User: What chemical problem does Spore-associated protein A from Streptomyces sp. YIM 130001 pose for this 91-residue minibinder?

Target: MKRSMKTLGASLLTVGVVGAGMVATAPAAGAATAAAGYNGACGSGFGVVNSMPVGSAGTVYLTYNSKTGENCTVTIRNSTGEPTHMVAYVRNVDTDEDSYEEGDFTQYAGPVYVAARGACVEWGGVIDKVQAWNFGSNCGSLAGKSSHKDWFAGER

Starting binder: QDENQRTVEEIVQFLLYFFDADAAEAAAKKKGLAKIKKALKGLSDEELRELFEMIIRELQASGLVQVPTENMTPDQMYRALLRILEFRPRR

Advisor: The binder has to cover exposed aromatic rings while accommodating the charged groups beside them. One target patch, on strands and an adjoining loop, presents Tyr89, Trp133 and Phe135 near Arg91 and Glu122. Another, on a helix, presents His148, Trp151 and Phe152. Every structure and binding effect discussed here is computed, and none is measured.

User: Take three substitutions in binder helix 4: tyrosine 78 to valine, arginine 79 to lysine and alanine 80 to phenylalanine. What happens?

Advisor: The predicted effect is strongly negative, so the starting design remains the incumbent, the best so far. Originally, Tyr78 lies against target Trp151 and Phe152, Arg79 forms a salt bridge with Glu122, and Ala80 touches Phe135. The variant cannot be placed reliably on the target. Lost aromatic contact or crowding could be responsible, but no single substitution can be blamed.

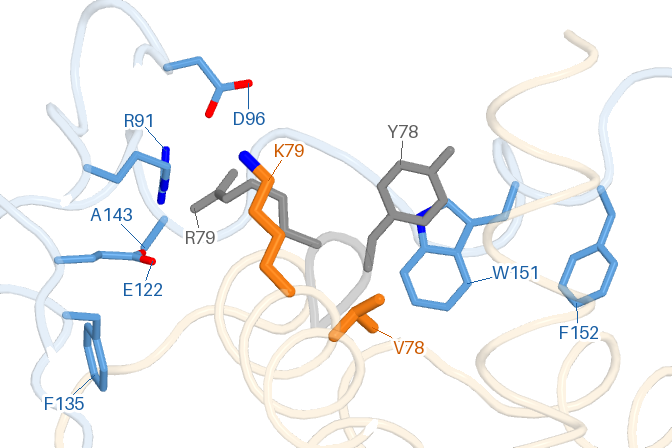
Arginine 79 to lysine and tyrosine 78 to valine near target Glu122, Phe135 and Trp151, with old side chains gray, new ones orange and target residues blue. Dashes in these pictures mark polar contacts in a single prediction; some don't hold up in repeat predictions, and the text doesn't count them.

User: What about leucine 64 to arginine, in a binder loop?

Advisor: It scores above the starting design and becomes the incumbent. Both residues make a backbone hydrogen bond with target Gln131, but arginine gives up leucine's contact with Lys129. The binder repositions and loses some contacts with the target's aromatic rings, so the contacts do not explain the gain.

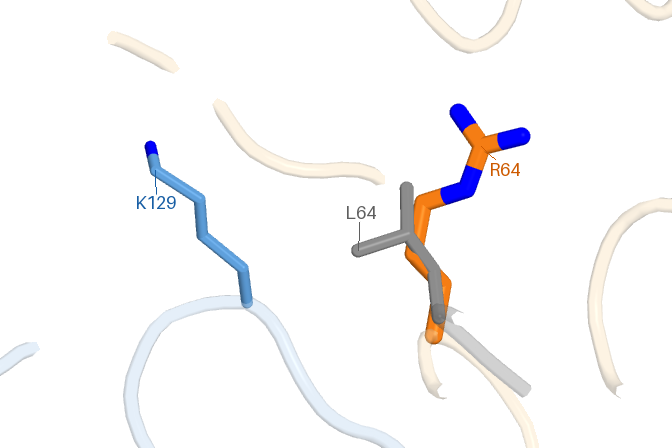
Leucine 64 to arginine near target Lys129, with the old binder overlaid on the new pose.

User: How does lysine 37 to tyrosine fare in helix 2?

Advisor: It is inferior by the score and is dropped. Lys37 has no consistent partner in the incumbent, whereas tyrosine reaches target Phe152 and hydrogen bonds to Glu155 as the binder shifts. Added contacts alone do not guarantee a better prediction.

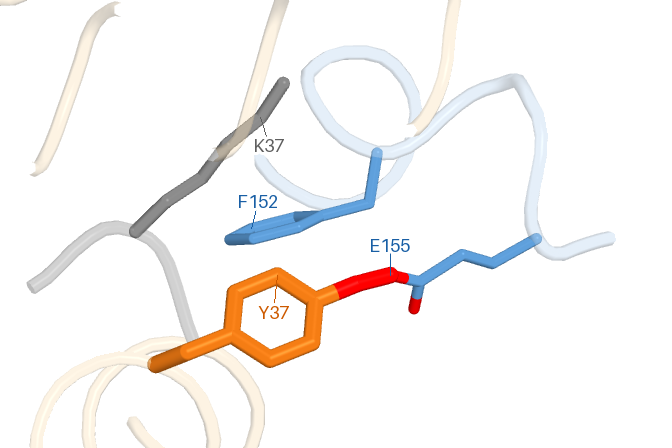
Lysine 37 to tyrosine beside target Phe152 and Glu155, with the old binder overlaid on the new pose.

User: And tyrosine 78 to methionine by itself?

Advisor: The predicted effect is about neutral, and tyrosine stays. Methionine keeps the contacts with target Trp151 and Phe152 and adds His148. A flexible nonpolar chain can apparently stand in for the ring in this arrangement.

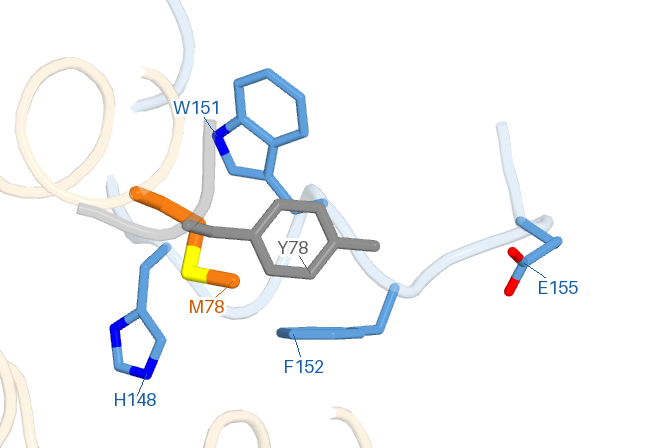
Tyrosine 78 to methionine among target His148, Trp151 and Phe152.

User: What does arginine 83 to tryptophan do in helix 4?

Advisor: It is computed to be unfavorable, so it is not kept. Both side chains touch target Tyr89, Trp133 and Phe135. Tryptophan escapes arginine's proximity to the positive Arg91, but sacrifices a hydrogen bond to Tyr89 and a salt bridge with Glu122. The binder also moves, suggesting that the broad ring fits awkwardly.

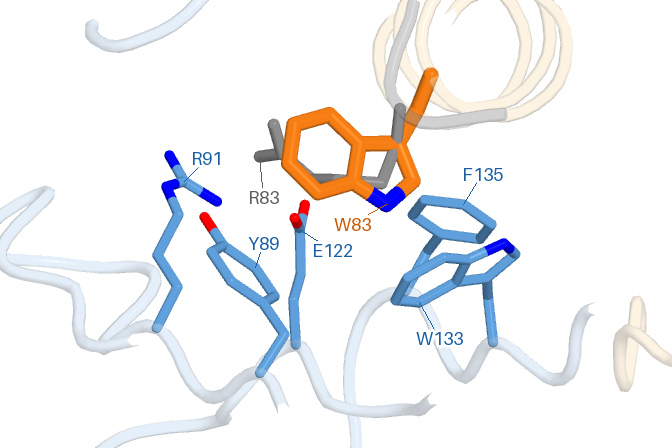
Arginine 83 to tryptophan among target Tyr89, Glu122, Trp133 and Phe135.

User: Suppose the step is valine 67 to methionine, in the loop.

Advisor: It scores level with the incumbent, which stands. Valine touches target Phe135, and the longer methionine also reaches Trp133. Meanwhile, binder Asp75 and Tyr78 slip away from Trp151, possibly offsetting that gain.

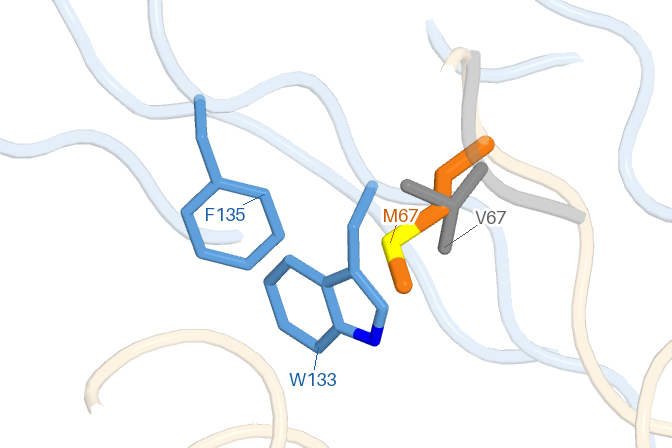
Valine 67 to methionine beside target Trp133 and Phe135.

User: What about isoleucine 84 to leucine, in helix 4?

Advisor: That scores far below the incumbent and is discarded. The backbone hydrogen bond to target Gln131 survives, and leucine adds contact with Gln131 and Trp133. Nothing there accounts for the drop. Since the two residues are isomers, the position of the side chain's branch may matter.

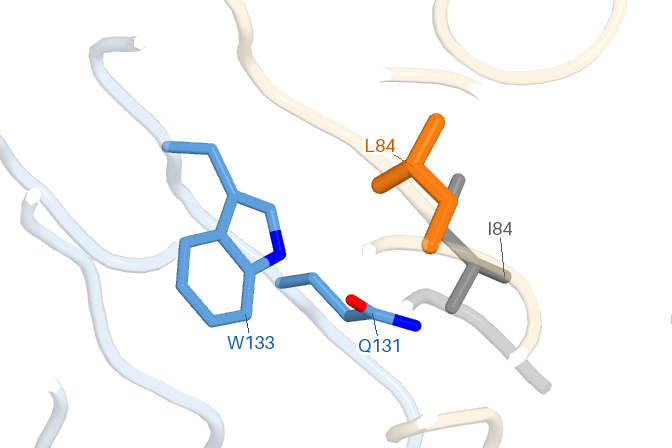
Isoleucine 84 to leucine near target Gln131 and Trp133.

User: How do glutamate 3 to leucine, lysine 41 to glycine and glutamine 66 to arginine do together?

Advisor: Their predicted effect is negative, and none is retained. Position 3, in helix 1, stays clear of the target, while Gly41 in helix 2 only grazes Phe152. In the loop, Arg66 keeps the backbone pairing with target Gln131 and Trp133 but loses glutamine's hydrogen bonds to the backbone of Pro53 and Gly55. That loss could matter, as could glycine loosening a helix, but this step cannot separate them.

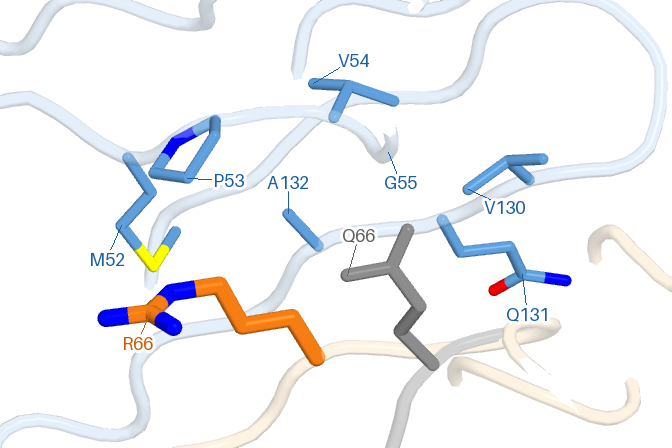
Glutamine 66 to arginine near target Pro53, Gly55, Gln131 and Ala132.

User: And glutamate 46 to tryptophan, in helix 3?

Advisor: It is computed to be essentially neutral, leaving the incumbent in place. Neither residue engages the target consistently, so the large ring has no partner to bury itself against.

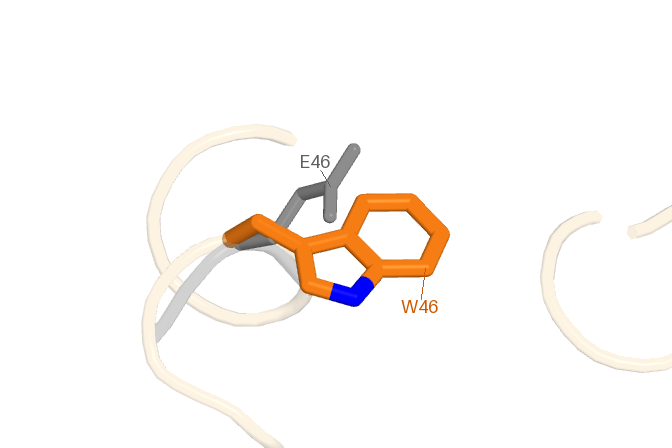
Glutamate 46 to tryptophan, with the old binder overlaid on the new pose and no target residue close enough to draw.

User: What follows from leucine 43 to arginine, in the loop before that helix?

Advisor: The score hardly changes, and leucine stays. Neither side chain has a lasting target contact. The binder settles differently, with Ile84 gaining contact with target Trp133 and Arg83 losing its salt bridge to Glu122, which hints that this bridge is dispensable.

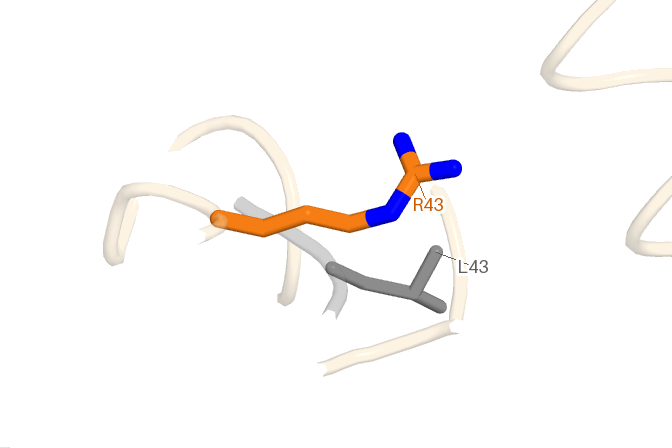
Leucine 43 to arginine, with the old binder overlaid on the new pose and no target residue close enough to draw.

User: How about glutamate 46 to glutamine?

Advisor: The two designs are about equal by the score, so the incumbent holds. Glutamine also finds no stable partner, although the binder moves. Taken with the tryptophan result, this suggests that neither charge nor size matters much here.

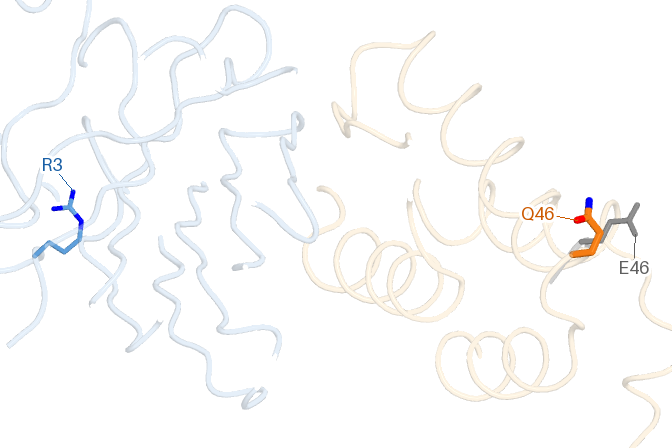
Glutamate 46 to glutamine, with target Arg3 drawn.

User: What happens with arginine 83 to leucine?

Advisor: The predicted effect is positive, and this becomes the incumbent. Leucine keeps the contacts with target Tyr89, Trp133 and Phe135, while shedding the hydrogen bond, the salt bridge and the like-charge pairing with Arg91. Tryptophan removes those too yet scores below arginine, so losing the charge is not enough. A compact nonpolar side chain probably nests better among these rings.

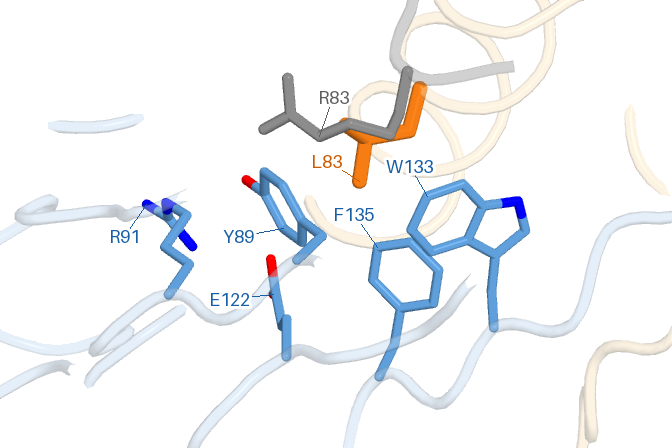
Arginine 83 to leucine among target Tyr89, Arg91, Glu122, Trp133 and Phe135.

User: And phenylalanine 87 to alanine, toward the end of helix 4?

Advisor: It is far inferior by the score, and phenylalanine stays. The ring spans target Val87, Tyr100, Glu102 and Trp133, of which alanine reaches only Trp133. The binder shifts, and this residue's backbone hydrogen bond moves from Gln131 to His85. The ring likely anchors this end of the helix.

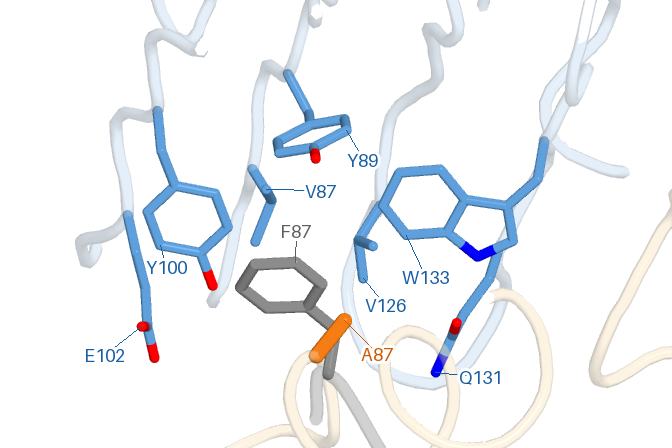
Phenylalanine 87 to alanine near target Val87, Tyr100, Glu102 and Trp133.

User: Consider three loop substitutions: glutamine 66 to asparagine, valine 67 to methionine and arginine 88 to leucine.

Advisor: Together they score about even with the incumbent and are not carried forward. Asn66 preserves the backbone pairing with target Gln131 and Trp133 and hydrogen bonds to the backbone of Pro53. Met67 covers Trp133 and Phe135 as valine does, and position 88 still only brushes His85 and Gln131. Each appears to fill its predecessor's role, though opposing effects could cancel.

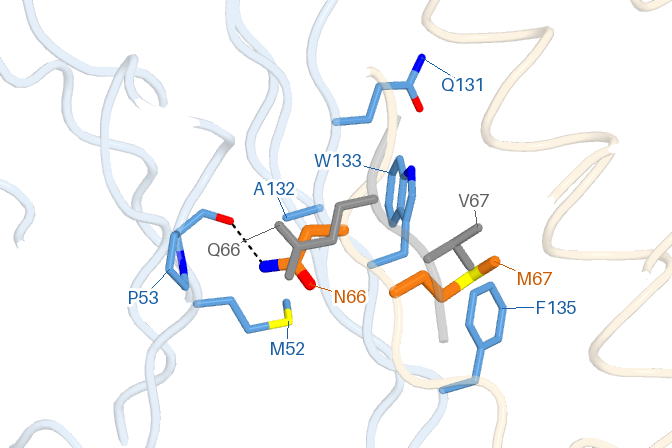
Glutamine 66 to asparagine and valine 67 to methionine near target Pro53, Gln131, Trp133 and Phe135.

User: What about leucine 48 to phenylalanine, arginine 64 to leucine and leucine 82 to histidine?

Advisor: The combination is computed to be favorable and takes over as the incumbent. In helix 3, Phe48 meets target His148 and Trp151, which Leu48 does not reach in the previous incumbent. The restored Leu64 keeps the backbone bond to Gln131, and position 82 in helix 4 remains without a partner. The binder reorients, bringing its Asn4, Thr7 and Val8 onto target Trp151 and Phe152. Better coverage of those rings plausibly helps, but the credit belongs to the set.

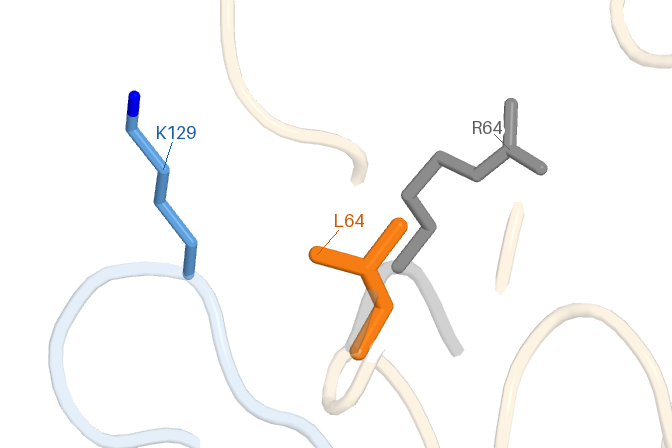
Arginine 64 to leucine near target Lys129, with the old binder overlaid on the new pose.

User: How does tyrosine 78 to methionine fare in this background?

Advisor: Here it scores below the incumbent and is dropped. Methionine retains target Trp151 and adds His148, but binder Ile11 and Phe48 lose their hold on Trp151. Tyrosine may now support a cluster around that ring, which would explain why the same substitution is neutral in the earlier design.

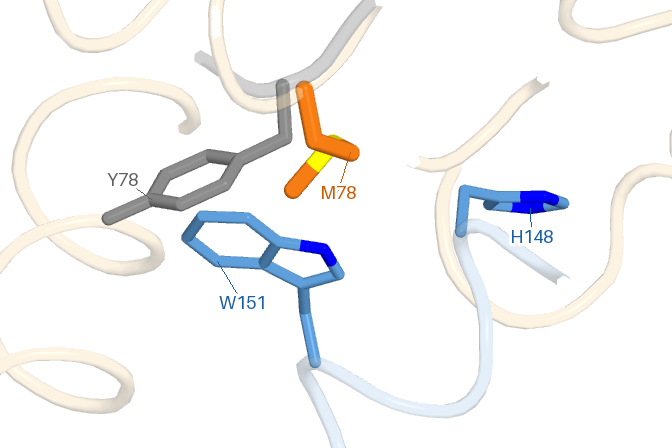
Tyrosine 78 to methionine beside target His148 and Trp151.

User: And arginine 88 to glutamate?

Advisor: It is computed to be strongly unfavorable, so arginine stays. Both residues only skim target Gln131, with glutamate also brushing His85, so local contacts explain little. The binder moves, and its Asn4, Thr7 and Val8 leave Trp151 and Phe152. Since leucine is tolerated here within an earlier combination, adding negative charge may matter more than removing positive charge.

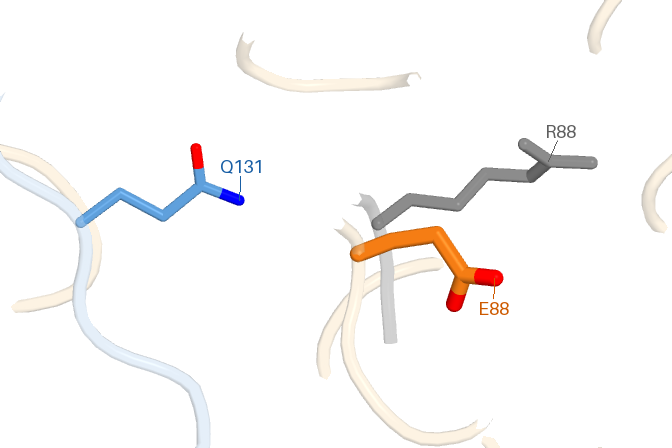
Arginine 88 to glutamate near target Gln131.

User: What does leucine 83 to phenylalanine do?

Advisor: The predicted effect is large and negative, and leucine stays. Phenylalanine touches target Tyr89 and Trp133 but loses Phe135, and the binder's helix 1 contacts with Trp151 and Phe152 fall away. As with tryptophan, a rigid ring seems to fit poorly here and displace the binder.

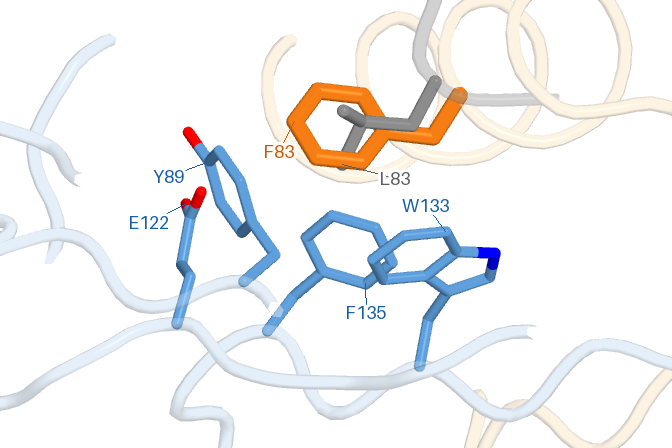
Leucine 83 to phenylalanine among target Tyr89, Trp133 and Phe135.

User: Which design is best overall?

Advisor: It is the one that differs from the start by leucine 48 to phenylalanine, leucine 82 to histidine and arginine 83 to leucine. It scores far above the starting design, and its interface is predicted with confidence.

Final binder: QDENQRTVEEIVQFLLYFFDADAAEAAAKKKGLAKIKKALKGLSDEEFRELFEMIIRELQASGLVQVPTENMTPDQMYRALHLILEFRPRR

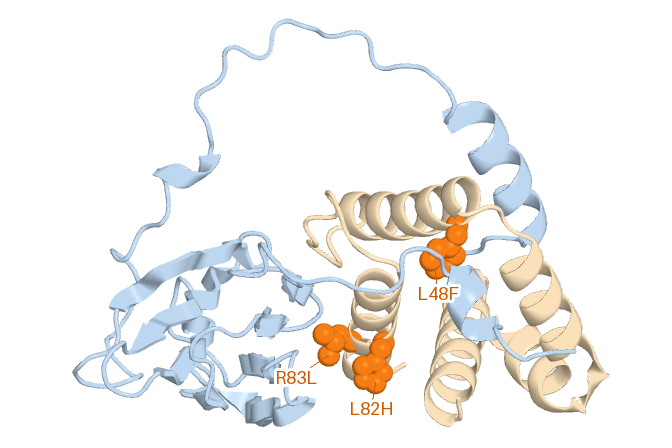
The whole final complex, with the target pale blue, the binder pale orange and the side chains that differ from the start as orange spheres.

User: So what does this target want from a binder?

Advisor: The predictions favor nonpolar coverage of both aromatic patches, with closely matched shapes. On the strands, that means a compact leucine at binder position 83 against target Tyr89, Trp133 and Phe135, isoleucine at 84, and a large ring at 87 reaching Val87 and Tyr100. Binder residues 64 and 66 pair their backbones with target Gln131 and Trp133. An amide side chain suits 66, and valine or methionine suits 67.

Around target Trp151 and Phe152, the favored arrangement brings together binder Tyr78, helix 1 and Phe48, although Phe48 is never tested alone. Binder Arg79 retains a salt bridge with target Glu122, while positions 43 and 46 tolerate the changes tried.

The predictions argue against aromatic rings at binder position 83, leucine at 84, alanine at 87, glutamate at 88, tyrosine at 37, and methionine at 78 once the cluster around Trp151 forms. They favor side chains that fit one patch without pulling the binder off the other.